Scientist: What is the target, and which part of it matters here?

Colleague: It is a bacterial pyrethroid hydrolase. The site spans helices and loops rich in prolines and other nonpolar residues, with a few charged side chains among them.

Scientist: Here is the target sequence: MSTYVLVHGAWHTGAEFEPVAAAIRKAGHVVHTPTIRGNRPGDRKDSGLAEAIQSIVDYLAEHNLSDIVLVGHSYGGMIITGVADAAASRIRRLVYWNAFVPNNGECLNDMVPPTYLGLFDAIAAERGDGSVVLPFPIWREAFINDADLETAQRAYDVLNPHPLKTFQDKIALKTNPAEMQIAKSYVNCTEDTAMPHGLPWHPRLSQKLGLFRLVQVAGSHELCFTNPARLAQAFLDAGRD

And here is the starting minibinder, 65 residues long: SEFEELLKEFNPEEQKFIRKLFKKQSPILINMLIKDGKTPEEVEQGHRDFVKFMMKMIRLLFAWL

Computed backbone of the complex, before any changes:
Amino acid sequence: MSTYVLVHGAWHTGAEFEPVAAAIRKAGHVVHTPTIRGNRPGDRKDSGLAEAIQSIVDYLAEHNLSDIVLVGHSYGGMIITGVADAAASRIRRLVYWNAFVPNNGECLNDMVPPTYLGLFDAIAAERGDGSVVLPFPIWREAFINDADLETAQRAYDVLNPHPLKTFQDKIALKTNPAEMQIAKSYVNCTEDTAMPHGLPWHPRLSQKLGLFRLVQVAGSHELCFTNPARLAQAFLDAGRD
Amino acid sequence: SEFEELLKEFNPEEQKFIRKLFKKQSPILINMLIKDGKTPEEVEQGHRDFVKFMMKMIRLLFAWL
Repeated sequence: MSTYVLVHGAWHTGAEFEPVAAAIRKAGHVVHTPTIRGNRPGDRKDSGLAEAIQSIVDYLAEHNLSDIVLVGHSYGGMIITGVADAAASRIRRLVYWNAFVPNNGECLNDMVPPTYLGLFDAIAAERGDGSVVLPFPIWREAFINDADLETAQRAYDVLNPHPLKTFQDKIALKTNPAEMQIAKSYVNCTEDTAMPHGLPWHPRLSQKLGLFRLVQVAGSHELCFTNPARLAQAFLDAGRD
Repeated sequence: SEFEELLKEFNPEEQKFIRKLFKKQSPILINMLIKDGKTPEEVEQGHRDFVKFMMKMIRLLFAWL
């Protein structure tokens, strides 16, 4: 019996992880699916990365969680890395699922194709409230490429604007991921095209972890919508002692 | 060039935006590929693939807006 904490990516809330969490609970585990500050529909959208990281640190303390398997998806890789730096004693294992892996002084935007940076800045400028939305055609074509149109649309309807500042802020770490004494896993969805194949999640970003357990799984960047049971099994494999 | 051929599918205002975007972004991408340990041939192919990928994304975005 282990305690899992599933930290969502940009545009999501913890609600989108509930089908995955249910499958992990059936396997005999405790699972938490917190929502990062800034990601609720009513949250301020001009908040930054430090506030986002602190919201999960606070969640772990508030719920008195320790010896956890801490899972981060995509943007959530920035969050779990910051949480690990601040609260290492609570964490048994970090699990990055198609997630960013920052070294000290990096921001999420340092690791994405530069044209995404330009597009996201333009979208946020048009919105004016500090948030960025993921355009449906990019969602459908690149993010949830393993879904039919009906599924892609239904999943898109639950997404929310995301605070752009969290992509731009540099993370402050005392210890880079490769030097952290916490055990690490990387879950790689092999059909993920949210990053172009020339700049892949794995091995390009995962190698920044140093020594890690690799779990390869078929699916898109959004496997939590398209096959939550398969993703749950991948998290169980990655989270083993 | 392949970039210039792809640009022809956009209106003049869109072409101006795309040119400005790629002028800044292509060198950064090339450096990212080099840091990732790609061979010179892989860097060249990766850059071509990236141009096609991002032009497709930009077209989808402009059609949506």

How does it sit on the target?

Colleague: Its placement is uncertain. All structures and outcomes here are computed predictions, judged at the interface, rather than measurements. Each variant is built on and compared with the best design so far, called the parent.

Scientist: What does M32I do, in the binder's second helix?

Colleague: M32 has no reliable target contacts to begin with. The variant ranks about the same and is not kept. With isoleucine, the binder's placement remains unresolved.

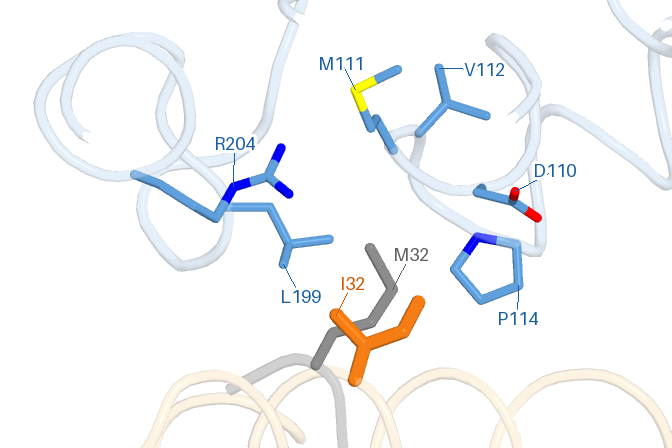
Binder substitution M32I, with the old side chain gray, the new one orange, and target residues including P114, L199 and R204 blue. Each close-up shows one of several predicted models, with close polar atoms joined by dashes; the description keeps to bonds found in a majority of the models.

Scientist: And Q25H with M32P, in the same helix?

Colleague: Neither original residue has a known partner. The pair ranks worse, and the placement stays unclear. Proline may disrupt the helix, but its effect cannot be separated from the histidine's.

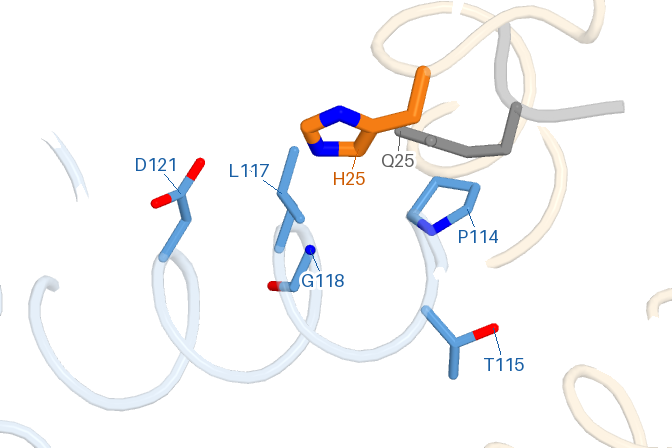
Binder substitution Q25H, with target residues including P114, T115 and G118.

Scientist: What about M57F, in the binder's third helix?

Colleague: What M57 touches is uncertain. The modelled interaction gets weaker, and there are no trustworthy contacts for the phenylalanine to explain why.

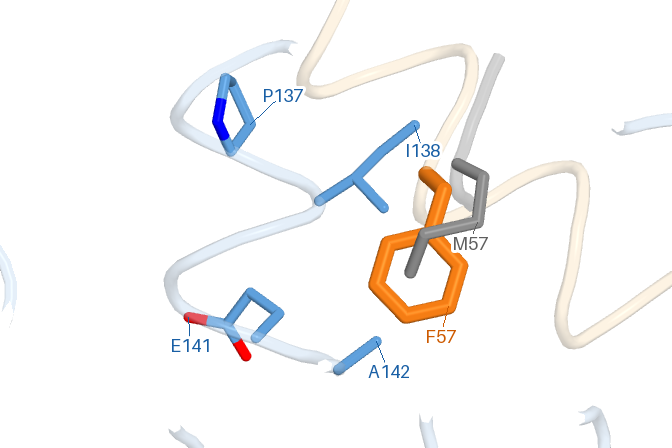
Binder substitution M57F, with target P137, I138, E141 and A142.

Scientist: How does L60V fare, further along that helix?

Colleague: L60 cannot be placed against the target either. This variant ranks worse and is still not docked reliably. Valine generally suits helices less well than leucine, though the cause here is unknown.

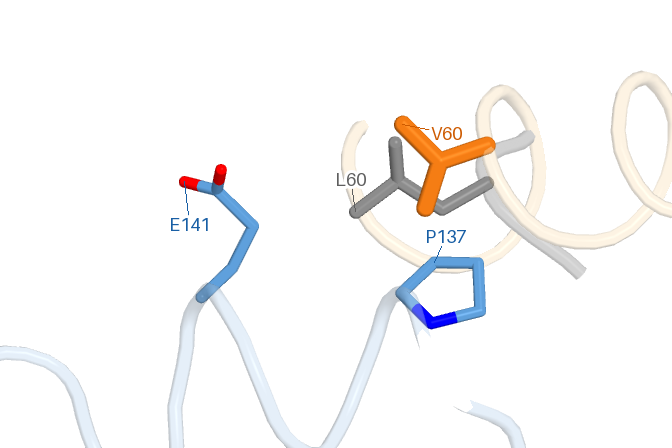
Binder substitution L60V, with target P137 and E141.

Scientist: Suppose I28S in the second helix comes together with M57E?

Colleague: Both replace nonpolar residues whose contacts are undefined. The predicted interaction weakens. With no dependable arrangement, neither the polar serine nor the charged glutamate can be singled out.

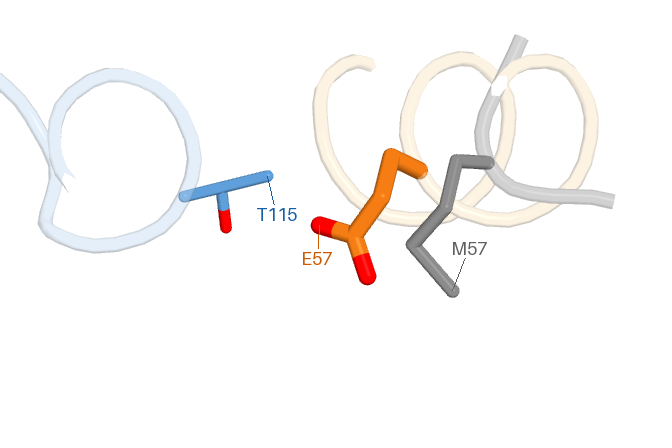
Binder substitution M57E, with target T115 and the old binder laid onto the new pose.

Scientist: What happens with W64L, near the binder's C terminus?

Colleague: The tryptophan's partners are unclear in this parent. Leucine ranks worse, and the model is too uncertain to say what the smaller side chain changes.

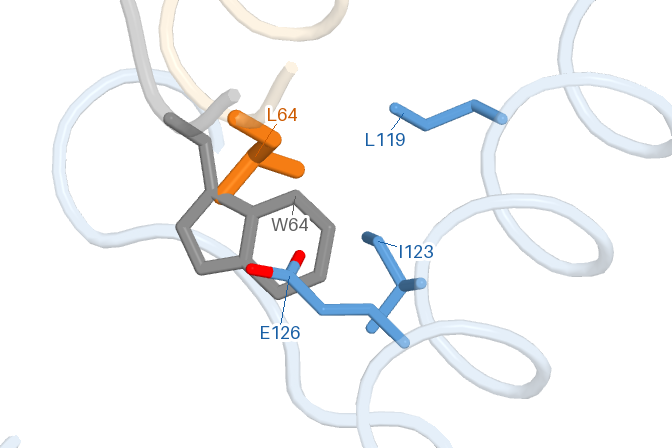
Binder substitution W64L, with target L119, I123 and E126 and the old binder laid onto the new pose.

Scientist: And M32I combined with F50W, in the third helix?

Colleague: Neither M32 nor F50 has assignable contacts. The combination ranks worse, with its position still in doubt. Since M32I alone changes little, the tryptophan or the pairing may be responsible.

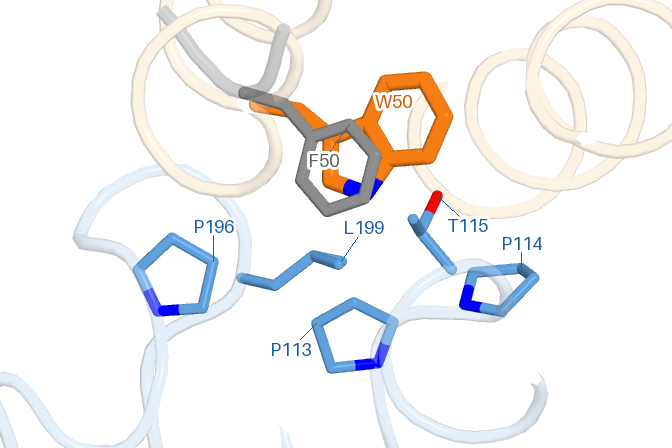
Binder substitution F50W, with target residues including P113, P114 and T115.

Scientist: What does W64I do?

Colleague: It replaces the same unplaced tryptophan. The modelled interaction gets weaker, without usable contacts to account for it. The starting design remains the parent.

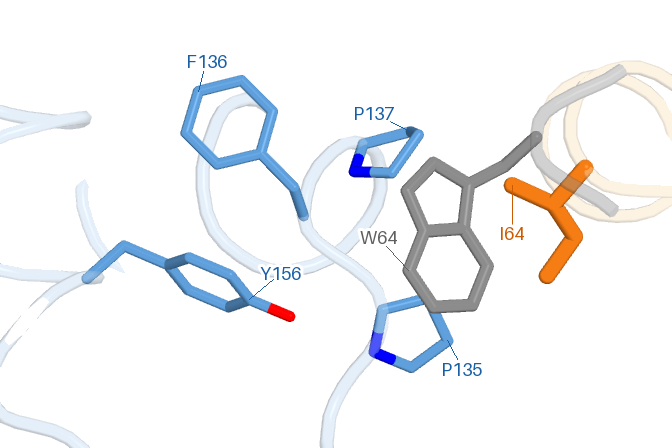
Binder substitution W64I, with target P135, F136, P137 and Y156.

Scientist: How about L61Y, also in the third helix?

Colleague: L61 has no established partner. This variant ranks far better and becomes the parent. The binder now has a well-defined position, with Y61 against target L119 and I123. The larger aromatic ring plausibly covers this nonpolar patch better than leucine and helps anchor the helix.

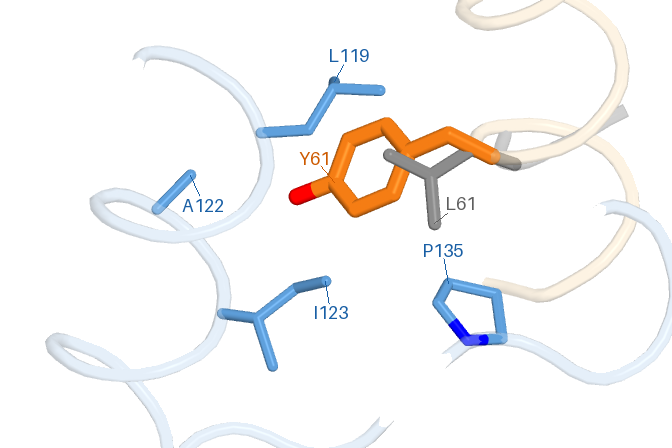
Binder substitution L61Y, with target L119, A122, I123 and P135.

Scientist: What about L60Y, right next door?

Colleague: In the new parent, L60 rests against target P137, I138 and E141. Tyrosine ranks far worse. It meets the same residues, but contacts shift elsewhere: target P113 passes from binder F53 to F50, and target T115 from binder M57 to I58. The bulkier ring may nudge the helix out of its preferred seat.

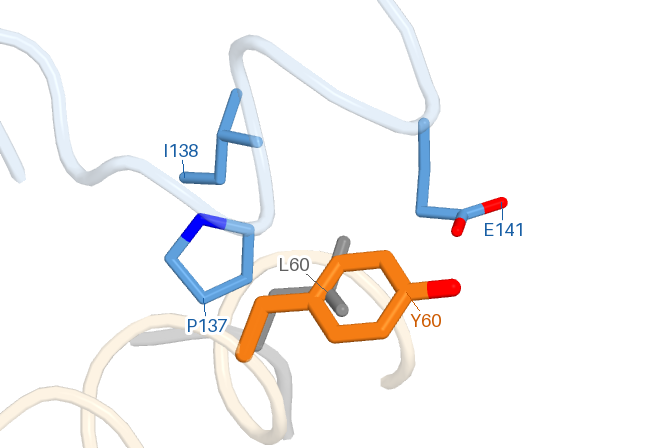
Binder substitution L60Y, with target P137, I138 and E141.

Scientist: And F53V, earlier in that helix?

Colleague: F53 lies against target P113, Y116 and P196. The modelled interaction gets much weaker. Valine holds no consistent contact. Binder Q25 also loses its hydrogen bond to the backbone of target P114, while binder M57 and L60 lose target T115 and I138, respectively. Binder F50 picks up target P113 and T115, apparently without compensating. Valine is probably too short to fill the ring's space and brace the interface around it.

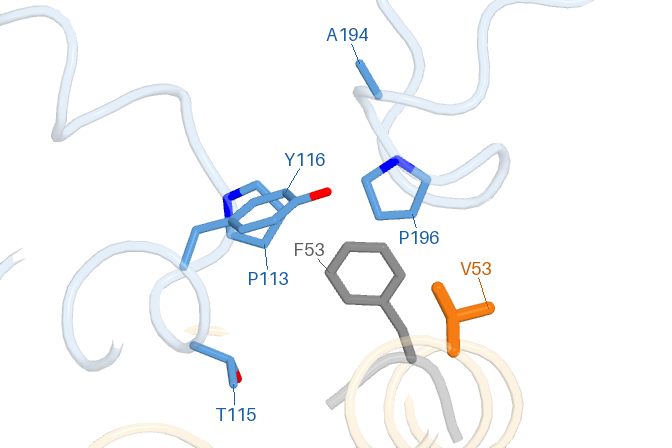
Binder substitution F53V, with target residues including P113, Y116 and P196.

Scientist: What comes of F50W together with I58M, both in the third helix?

Colleague: F50 contacts target P114, and I58 only grazes target L119. The variant ranks better, so both substitutions carry forward. W50 keeps P114 and adds a hydrogen bond to target T115, while M58 settles against L119. Binder F17 loses L119, and binder M32 loses P114.

Tryptophan offers a ring NH that phenylalanine lacks, and methionine reaches further than isoleucine, so either could help. Neither is isolated here, and F50W also appears in an earlier variant that ranks worse, so any benefit may depend on context.

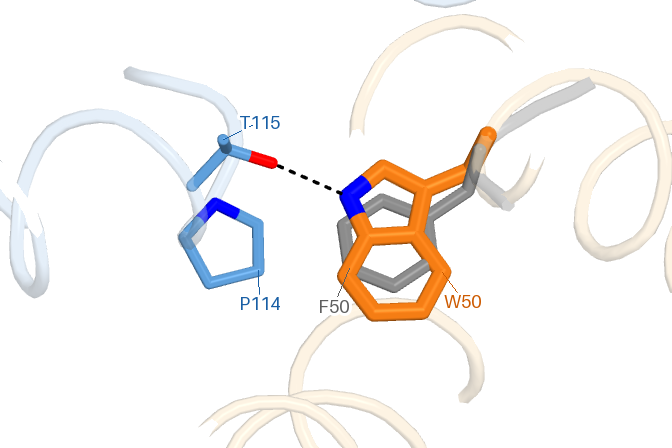
Binder substitution F50W, with target P114 and T115.

Scientist: How does L60M compare with that parent?

Colleague: L60 still touches target P137, I138 and E141. The ranking is essentially unchanged, and leucine stays. Methionine makes the same contacts, suggesting that a flexible side chain of similar size fits where tyrosine's ring is awkward.

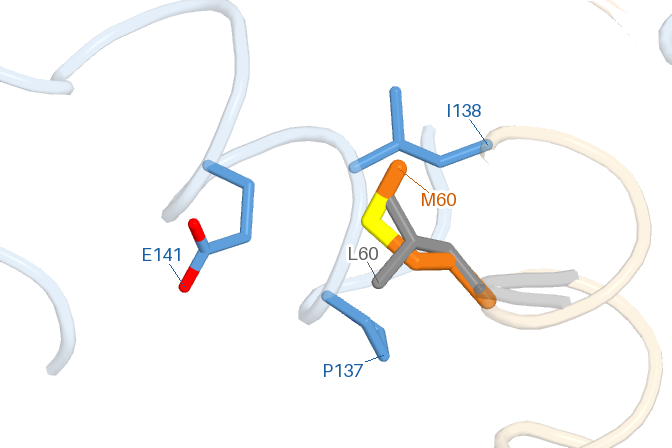
Binder substitution L60M, with target P137, I138 and E141.

Scientist: What about F17W, in the second helix?

Colleague: F17 sits against target A122. The variant comes out about level with the parent and is not kept. Tryptophan retains A122 and also reaches target L119. That may add little because binder M58 and Y61 already cover this leucine.

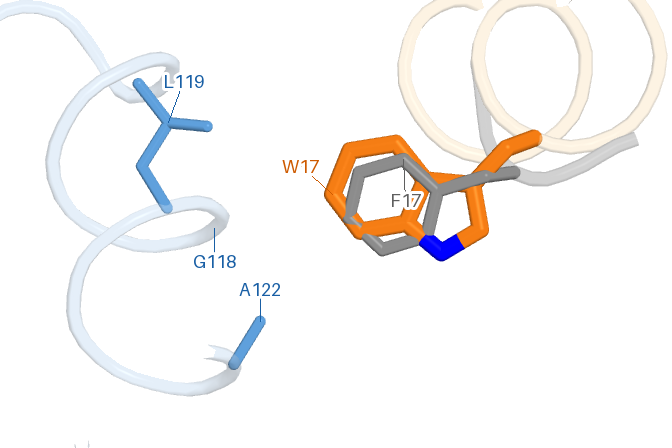
Binder substitution F17W, with target G118, L119 and A122.

Scientist: And M32W?

Colleague: M32 now leans on target L199. The predicted interaction becomes far weaker. Tryptophan instead spreads along target D110, M111, V112, P113 and P114. Meanwhile, binder L29 and W50 lose P114, and binder D36 loses target R204. The large ring seems to gain its contacts by crowding out its neighbours.

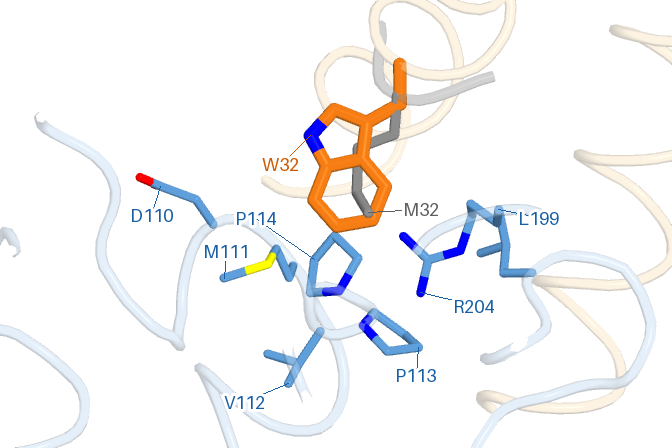
Binder substitution M32W, with target D110 through P114, L199 and R204.

Scientist: What does W64V do in this parent?

Colleague: W64 spans target I123, V133, P135 and P137. Valine ranks far worse and retains only P137. This broad nonpolar surface probably calls for a broad side chain. That would also fit the earlier leucine and isoleucine results, although those structures are uncertain.

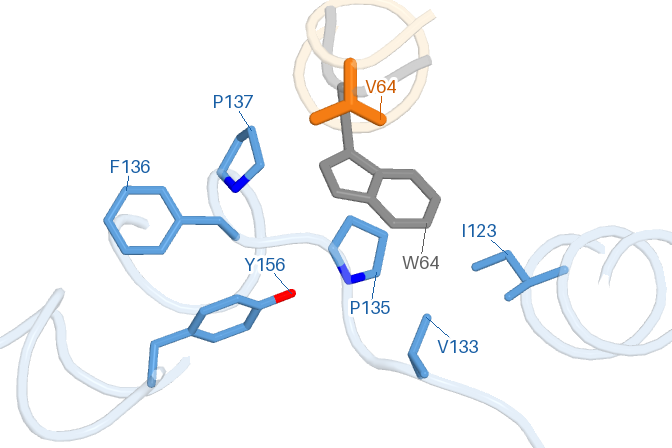
Binder substitution W64V, with target residues including I123, V133, P135 and P137.

Scientist: How does L21Q fare, in the second helix?

Colleague: L21 lies against target G118. The modelled interaction gets stronger, and the substitution is kept. Glutamine only brushes G118, so the contacts do not explain the gain. A polar side chain may simply suit a partly exposed position.

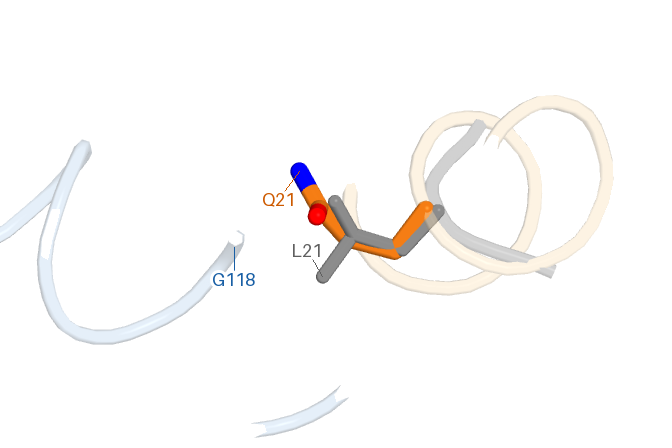
Binder substitution L21Q, with target G118.

Scientist: Which design ranks best overall?

Colleague: The one carrying L21Q, F50W, I58M and L61Y. It ranks far better than the start, and its interface is predicted with confidence. Its sequence is: SEFEELLKEFNPEEQKFIRKQFKKQSPILINMLIKDGKTPEEVEQGHRDWVKFMMKMMRLYFAWL

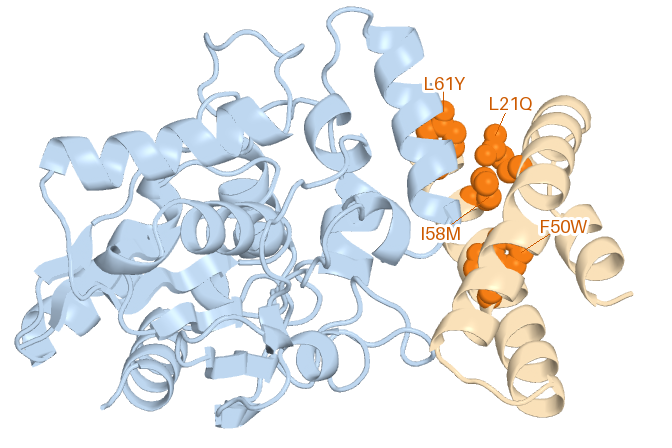
The whole final complex, with the target pale blue, the binder pale orange, and side chains that differ from the start as orange spheres.

Scientist: So what does this target want from a binder?

Colleague: The predictions favor a largely nonpolar face, with aromatic anchors on the binder's third helix. F53 meets target P113, T115, Y116 and P196, Y61 covers target L119 and I123, and W64 stretches from target I123 to P137. Binder position 60 suits leucine or methionine. W50 and M58 are favored as a pair, supplying a hydrogen bond to target T115 and contact with target L119. Binder M54 and M57 also meet T115.

On the second helix, binder Q25, I28 and L29 gather around target P114, with Q25 hydrogen bonding to its backbone. Glutamine is favored over leucine at binder position 21.

The predictions argue against shrinking the rings at binder positions 53 and 64, and against tyrosine at 60 or tryptophan at 32. They favor extra bulk where it appears to fill open space while leaving the main anchors seated.